# Side-chain changes in a minibinder against a YfcL family protein

A phenylalanine on a helix of the target, a YfcL family protein, formed the landmark of the binding site, with hydrophobic side chains of a 93-residue minibinder gathered around it.

Target sequence: MGSSMDFDQLVEQLETVFDEAVVSGTDDELFASGYLRGHFDLVVAQLEMAGETQPENIMPALREAVHKTRHELSPADQAHINNVIDKLALKATNGNAA

Starting binder sequence: RRPPRGLGGIERFLVERAKALPEPLQEAIAELLEEEPPPRISPAAVRARGEEVFGEVAGEVSDEDRDEALRIYLFLKPSQAPPRRAAIRAIRQ

Modelled complex:
Amino acid sequence: MGSSMDFDQLVEQLETVFDEAVVSGTDDELFASGYLRGHFDLVVAQLEMAGETQPENIMPALREAVHKTRHELSPADQAHINNVIDKLALKATNGNAA
Amino acid sequence: RRPPRGLGGIERFLVERAKALPEPLQEAIAELLEEEPPPRISPAAVRARGEEVFGEVAGEVSDEDRDEALRIYLFLKPSQAPPRRAAIRAIRQ
Repeated sequence: MGSSMDFDQLVEQLETVFDEAVVSGTDDELFASGYLRGHFDLVVAQLEMAGETQPENIMPALREAVHKTRHELSPADQAHINNVIDKLALKATNGNAA
Repeated sequence: RRPPRGLGGIERFLVERAKALPEPLQEAIAELLEEEPPPRISPAAVRARGEEVFGEVAGEVSDEDRDEALRIYLFLKPSQAPPRRAAIRAIRQ
């Protein structure tokens, strides 16, 4: 059962990363966070529809979604998005590691 | 599938912040969000389009309000997904 965060709890924890960017982010951080939030919301909905609501599925699905669409972005914008992904991954790892 | 309520807090927070802006800026944000996104998207392009439109909103609006409108647009434009469209409608209403 839950020795760490379940799917819904992890989703809520990951959402705080986007909250921080809205409050205090630069324009580039706002854009990157918005771009990722769109993919994140879709990834979460897709996992729910497929019945694949294991918390460990979120970050790989998000990375794949962003990878498939990276052609929409310059290398500099990809770097900003990767910084936000790193924050998400750290939060996901800390939730499971504890 | 779900309306933005389930994705919930941040989109609602941004919609509430948009409602605090003068109505001409609220309308400008809503109109900008209805524009078709280009196949390539960048913060520079989004910022430039927002600055162009919000700069043309004359008269009664402060630079601080224009900056806030731009921040809201910078987040919402790249995040356009079915749940976000309901938040856009709330801004317009």

That residue, target Phe31, lay beside Leu30, Gly34 and Tyr35, on a surface that also included Val22 and the charged Asp27, Arg37 and Asp41. All structures and outcomes described here were computed predictions, not laboratory measurements. Each variant was made from, and compared with, the baseline, meaning the best design up to that point.

## 1. P78D

Under P78D, predicted binding to the target was far worse. Binder Pro78, in a loop, had rested against target Phe31, Gly34 and Tyr35, whereas the aspartate variant could not be placed reliably. This uncharged patch probably suited the compact, rigid proline ring better than a carboxylate. Proline was retained.

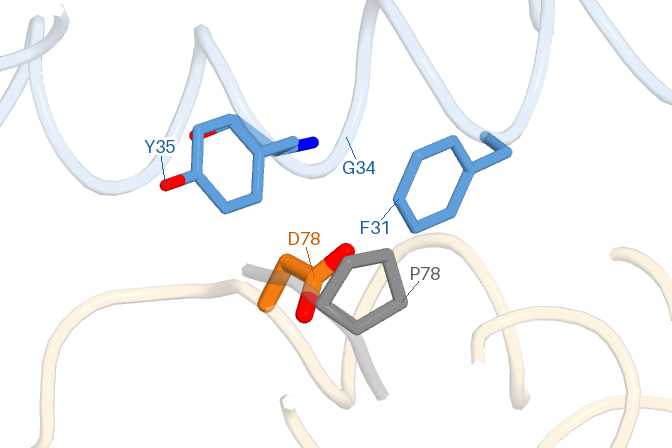
P78D, with the old side chain in gray, the new one in orange, and target Phe31, Gly34 and Tyr35 in blue. The close-ups each come from a single predicted structure, whose polar contacts are dashed; the text goes by what most predictions agree on, which may be fewer bonds.

## 2. S42I

S42I left the binder's predicted hold on the target far looser than the baseline's. Binder Ser42, in the loop just before helix 3, had only grazed target Phe31 and Asp77, yet isoleucine gave no dependable pose. Such light contacts did not explain the loss. Serine often caps the start of a helix, a role that a branched hydrocarbon could not have filled.

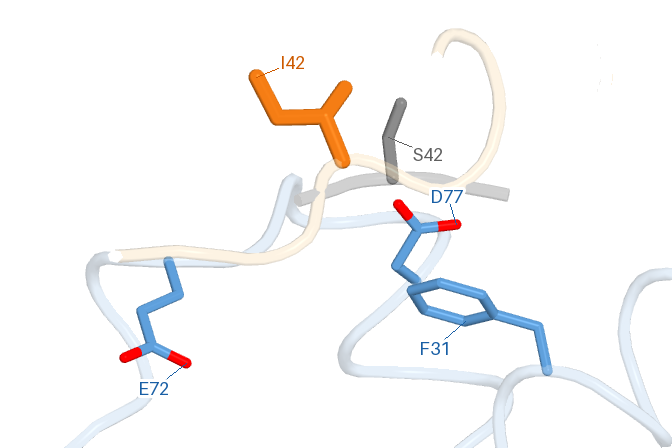
S42I, with the variant laid onto the earlier pose beside target Phe31, Glu72 and Asp77.

## 3. S42L

The binder was changed by S42L, and predicted binding was impaired. Leucine brushed target Phe31 and Glu72. Binder Arg71 gained a salt bridge to target Asp27, but binder Ile41, Phe75 and Ser79 lost their packing against target Tyr35, Arg37 and Gly34, respectively. With isoleucine also disfavored, the position appeared to need a small or polar residue to seat its neighbors, and serine stayed.

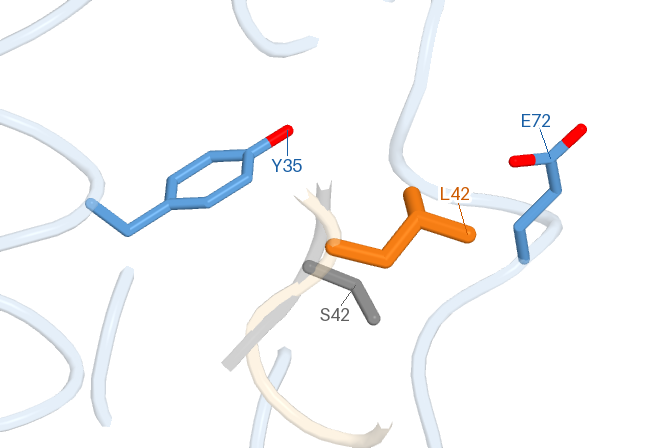
S42L, with the old binder laid onto the new pose beside target Tyr35 and Glu72.

## 4. I10A

Under I10A, modelled binding was better. In helix 1, binder Ile10 had leaned on target Val22 and Arg37. Alanine instead packed against target Phe18 and made a backbone hydrogen bond to target Asp19. The smaller side chain plausibly let the start of the helix approach the target more closely. The change was carried forward.

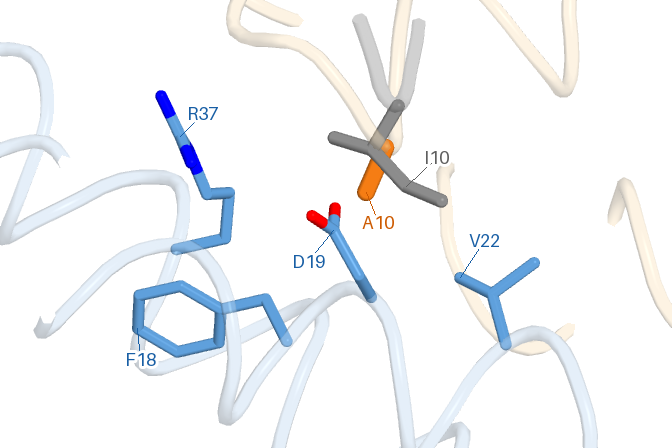
I10A with target Phe18, Asp19, Val22 and Arg37.

## 5. P43S

P43S made the predicted hold tighter than the baseline's. Binder Pro43, in helix 3, had packed against target Phe31 and Asp77. Serine kept the Phe31 contact, hydrogen-bonded to target Asp28 and formed a backbone hydrogen bond to Asp77. Unlike proline, serine offers both a hydroxyl and a backbone NH, which likely suited this acidic edge. It joined the baseline.

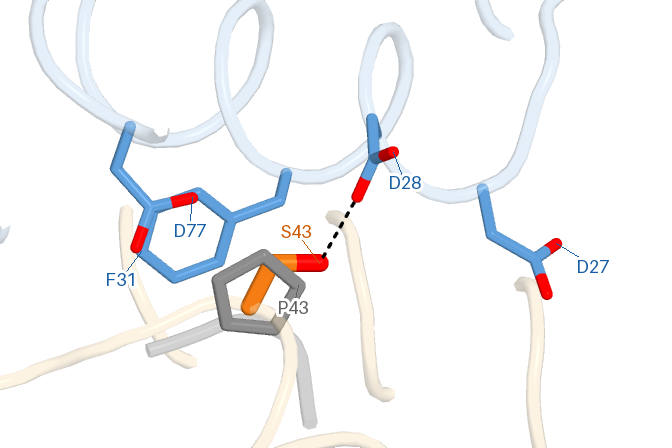
P43S among target Asp27, Asp28, Phe31 and Asp77.

## 6. P78M

The change P78M was followed by a large impairment of predicted binding. Methionine met the same target residues as the loop proline, Phe31, Gly34 and Tyr35, so contacts alone did not account for the result. Since charged and hydrophobic replacements both fared badly, proline's shape or its restraint of the backbone was probably what mattered. Binder Pro78 remained.

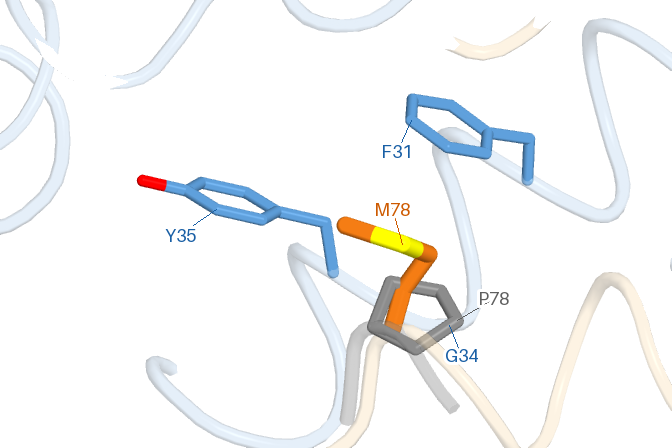
P78M against target Phe31, Gly34 and Tyr35.

## 7. R40A

Under R40A, computed binding was essentially unaffected. Binder Arg40, in a loop, had lain against target Glu72, which alanine scarcely reached, and the backbone hydrogen bond between binder Ile41 and that glutamate disappeared. New packing of binder Glu11 against target Arg37, and of binder Pro82 against target Gly38 and His39, may have compensated. The change was not kept.

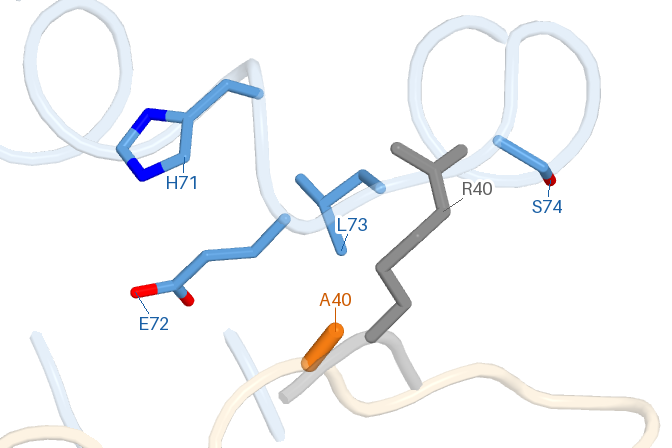
R40A near target His71, Glu72, Leu73 and Ser74.

## 8. P83L

P83L left the modelled hold tighter than the baseline's. Binder Pro83, in helix 5, had made no lasting contact, whereas leucine packed against target Arg37 and Asp41. Binder Arg5 and Gly6 gained backbone hydrogen bonds to target Asp41 and Arg37, respectively, and binder Arg2 reached target Met49. Binder Glu11 also ceased to crowd the like-charged Asp41. Leucine presumably covered the nonpolar stems of these charged residues and helped the binder's N-terminal loop settle. It was carried forward.

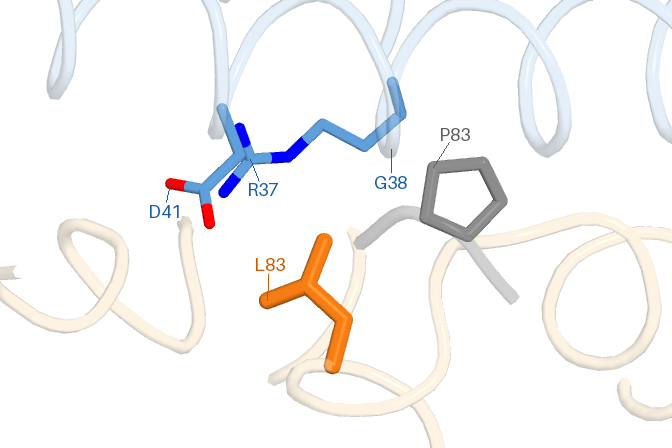
P83L, with the old binder laid onto the new pose beside target Arg37, Gly38 and Asp41.

## 9. R40Y

The binder was changed by R40Y, with no net effect on predicted binding. In this baseline, binder Arg40 only skimmed target His71, Glu72 and Leu73. Tyrosine settled against Glu72, but an aromatic ring beside a peripheral glutamate apparently added little. The baseline kept arginine.

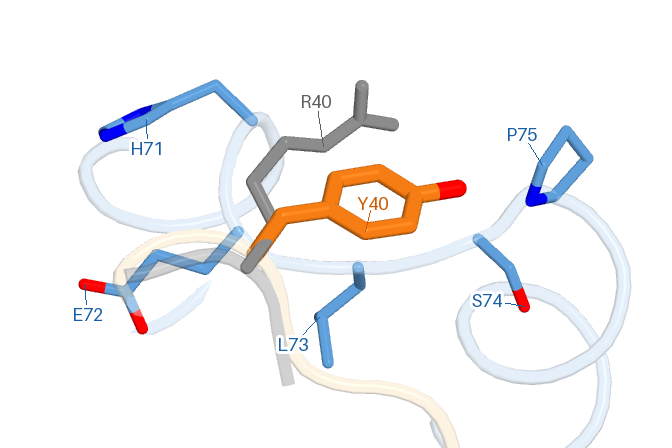
R40Y alongside the target stretch from His71 to Pro75.

## 10. G8Q

Under G8Q, binding was predicted to be worse. At this loop position, glycine and glutamine alike made only glancing contact with target Arg37. The losses lay nearby: binder Arg5 gave up its backbone hydrogen bond to target Asp41 and its packing against target Val44, and binder Gly6 its backbone bond to Arg37. Glycine, which was retained, may have allowed a turn that held the loop against the target.

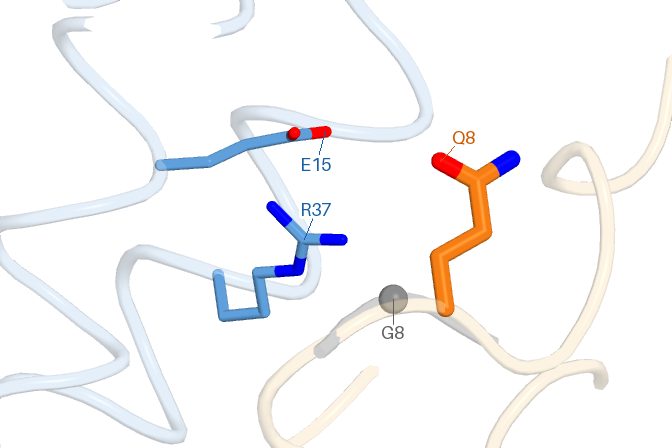
G8Q with target Glu15 and Arg37.

## 11. E11L

E11L loosened the predicted hold relative to the baseline. Binder Glu11, in helix 1, had packed against target Arg37 and formed a salt bridge with it, while leucine found no stable partner. Binder Arg2 left target Met49, and the backbone bonds from binder Arg5 and Gly6 to the target were lost. The charge pair probably helped position Arg37 for the adjoining binder loop, and glutamate stayed.

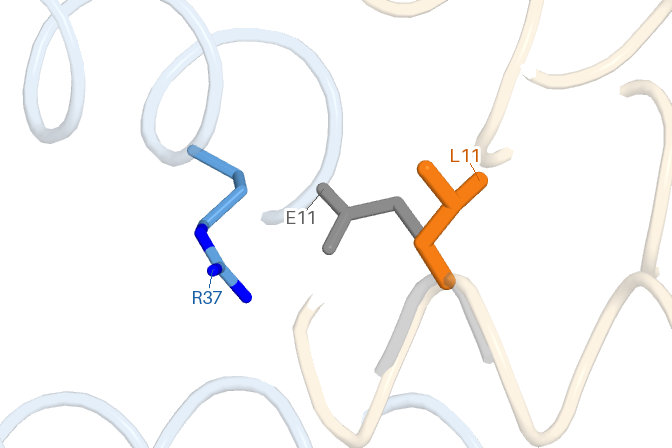
E11L beside target Arg37.

## 12. R5M

The change R5M brought an impairment of modelled binding. From the N-terminal loop, binder Arg5 had packed against target Val44 and Glu48, with a salt bridge to Glu48 and a backbone hydrogen bond to target Asp41. Methionine held none of these. Binder Arg2, Gly6 and Ala10 also lost contacts with target Met49, Arg37 and Phe18, respectively. Although binder Arg1 took over the bridge to Glu48, the loop seemed better anchored by a charge at position 5, where arginine remained.

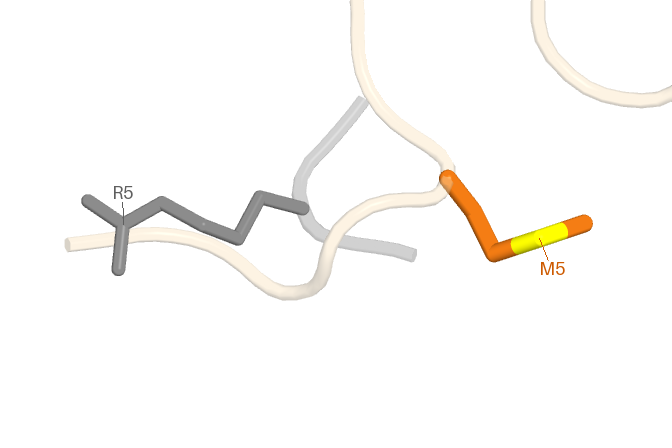
R5M, with the old binder laid onto the new pose and no target residue near enough to be drawn.

## 13. R2M

Under R2M, expected binding was about the same. Binder Arg2, near the tip of that loop, had touched target Met49, whereas methionine made no persistent contact. The backbone hydrogen bond from binder Arg5 to target Asp41 also vanished, suggesting that neither interaction was essential. The baseline was unchanged.

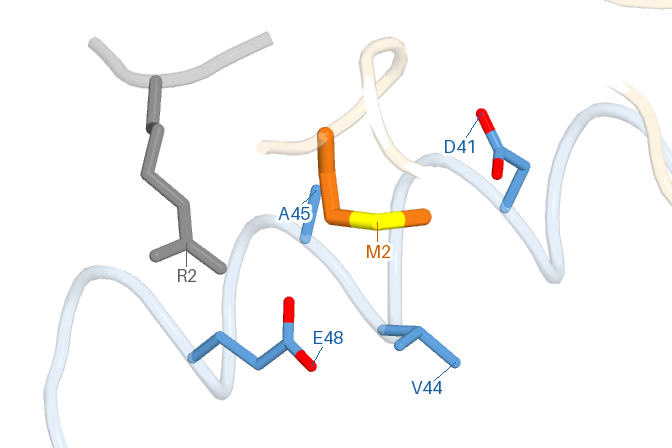
R2M, with the old binder laid onto the new pose beside target Asp41, Val44, Ala45 and Glu48.

## 14. Q80N

Q80N tightened the computed hold relative to the baseline. Binder Gln80, in a loop, had packed against target Gly38, His39 and Leu42 and hydrogen-bonded to His39. Asparagine stayed against Gly38 and Leu42 but bonded to the Gly38 backbone and to target Asp41. Its shorter reach probably fitted the shallow surface at that glycine better.

Elsewhere, binder Arg5 gained a salt bridge to target Asp8 and binder Ile41 packed against target Tyr35. They lost their backbone bonds to target Asp41 and Glu72, respectively, and binder Arg2 left target Met49. The change was carried forward.

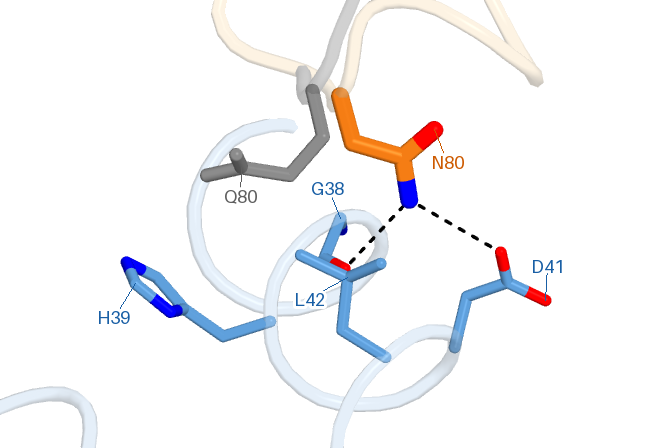
Q80N with target Gly38, His39, Asp41 and Leu42.

## 15. R40H

The binder was changed by R40H, and no net effect on binding was predicted. Histidine, like the loop arginine before it, merely grazed target His71 and Glu72. Together with the alanine and tyrosine results, this pointed to a tolerant position at the rim. The change was not adopted.

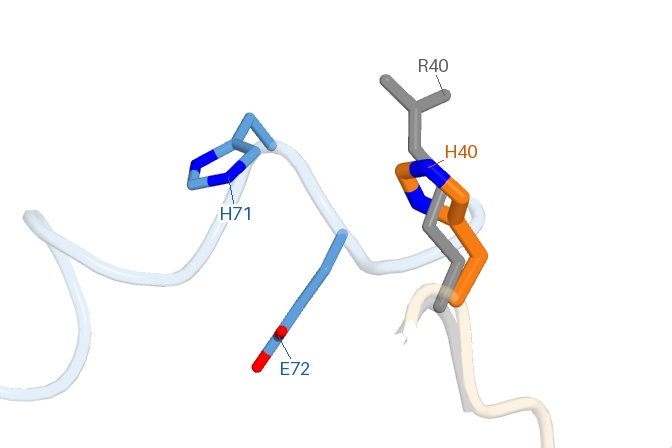
R40H near target His71 and Glu72.

## 16. R71K

Under R71K, predicted binding was largely unaffected. Binder Arg71, in helix 4, had hydrogen-bonded to the backbone of target Gly25, formed a salt bridge with target Asp27 and lain against target Leu30. Lysine kept only the Leu30 contact. New hydrogen bonds, from binder Arg17 to the target Val22 backbone and from binder Ser43 to target Asp28, may have offset the losses. Arginine was retained.

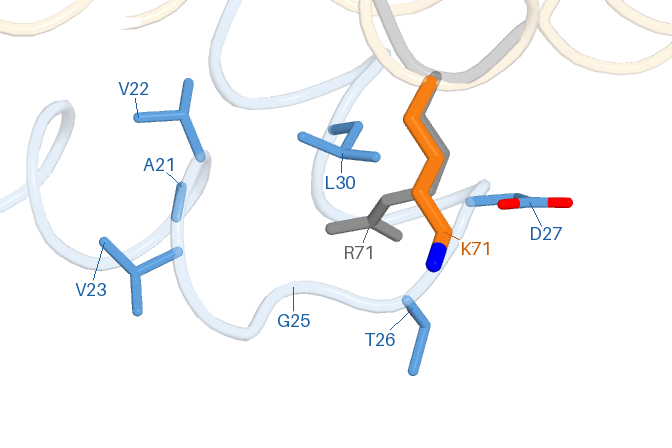
R71K with target Ala21 through Asp27, and Leu30.

## 17. E11S

E11S left the modelled hold looser than the baseline's. Serine made no steady contact from helix 1, forfeiting the salt bridge and packing with target Arg37. Binder Arg5, Gly6 and Phe13 lost contacts with target Val44, Arg37 and Val23, respectively, although binder Arg17 gained a hydrogen bond to the target Val22 backbone. As neither leucine nor serine could stand in, glutamate's charge and reach appeared important, and it was kept.

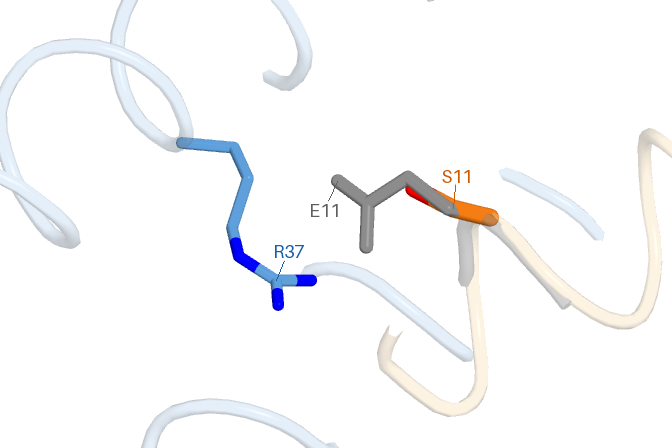
E11S beside target Arg37.

## 18. S79T

The change S79T had no net effect on computed binding. Binder Ser79, in a loop, had lightly touched target Gly34, Arg37 and Gly38. Threonine sat more fully against Gly34, but its extra methyl group seemed to contribute little. The baseline kept serine.

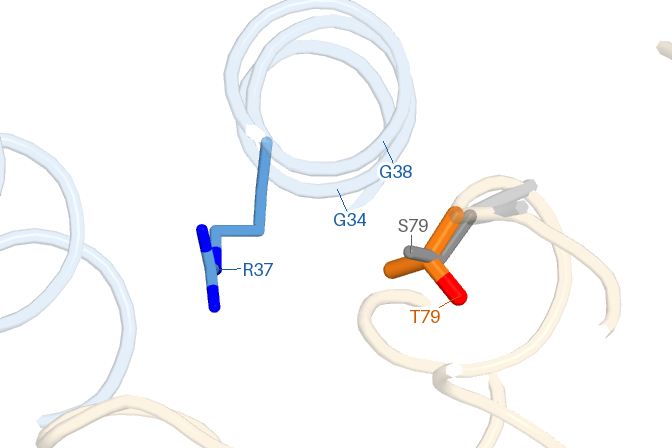
S79T with target Gly34, Arg37 and Gly38.

## 19. R71M

Under R71M, predicted binding stayed about the same. Methionine preserved the helix 4 contact with target Leu30 but not the polar bonds to target Gly25 and Asp27. Binder Ser43 gained a hydrogen bond to target Asp28, while binder Ile41 and Arg47 lost packing against target Tyr35 and Asp27, respectively. As with lysine, a long side chain against Leu30 appeared sufficient. The change was not carried forward.

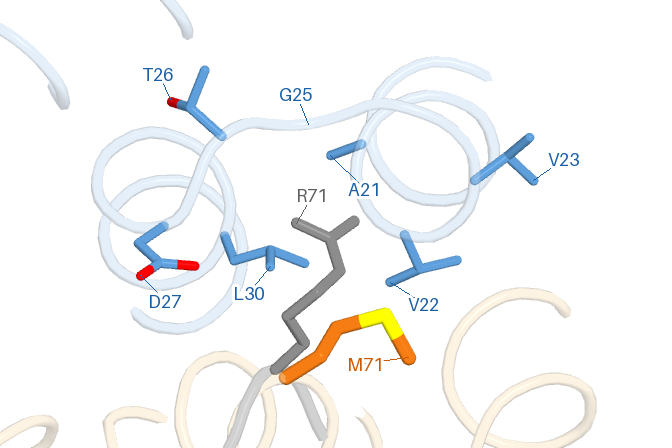
R71M with target Ala21 through Asp27, and Leu30.

## The best design and what the target favored

The best design was variant 14, which combined I10A, P43S, Q80N and P83L. Its predicted binding was far better than that of the starting design, and its interface was modelled with confidence.

Final binder sequence: RRPPRGLGGAERFLVERAKALPEPLQEAIAELLEEEPPPRISSAAVRARGEEVFGEVAGEVSDEDRDEALRIYLFLKPSNAPLRRAAIRAIRQ

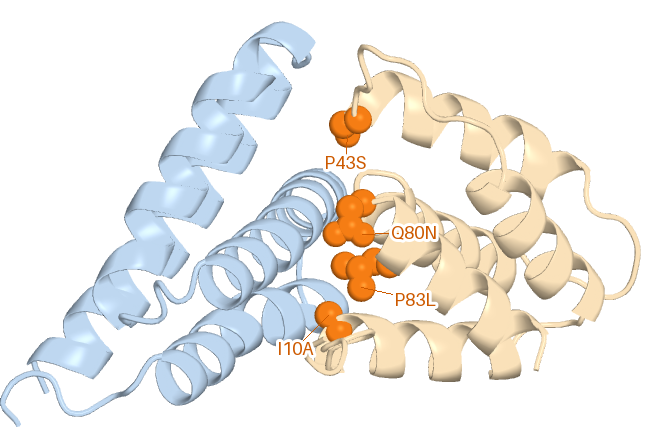
The final complex, with the target in pale blue, the binder in pale orange and the side chains that differ from the start as orange spheres.

The predictions favored a hydrophobic core with closely fitted polar edges. Binder Ile41, Val46 and Pro78 surrounded target Phe31, while binder Phe13, Leu14 and Phe75 covered target Val22, and binder Arg47 and Leu74 met target Asp27. Of these binder positions only 78 was varied, and proline was strongly preferred to aspartate or methionine.

Around the core, the predictions favored a small residue at binder position 10, near target Phe18 and Asp19, and a hydrogen-bond donor at 43, near target Asp77. They also favored a short amide at 80, against target Gly38 and Asp41, and leucine at 83, over target Arg37 and Asp41. Complementary charge appeared valuable at binder Glu11, facing target Arg37, and at binder Arg5, facing target Asp8 and Glu48.

Binder position 40 tolerated varied side chains and position 71 tolerated other long ones, without predicted gain. The changes to avoid, by these predictions, were bulky hydrophobic residues at binder position 42, a large side chain in place of Gly8, loss of the charge at 5 or 11, and replacement of Pro78.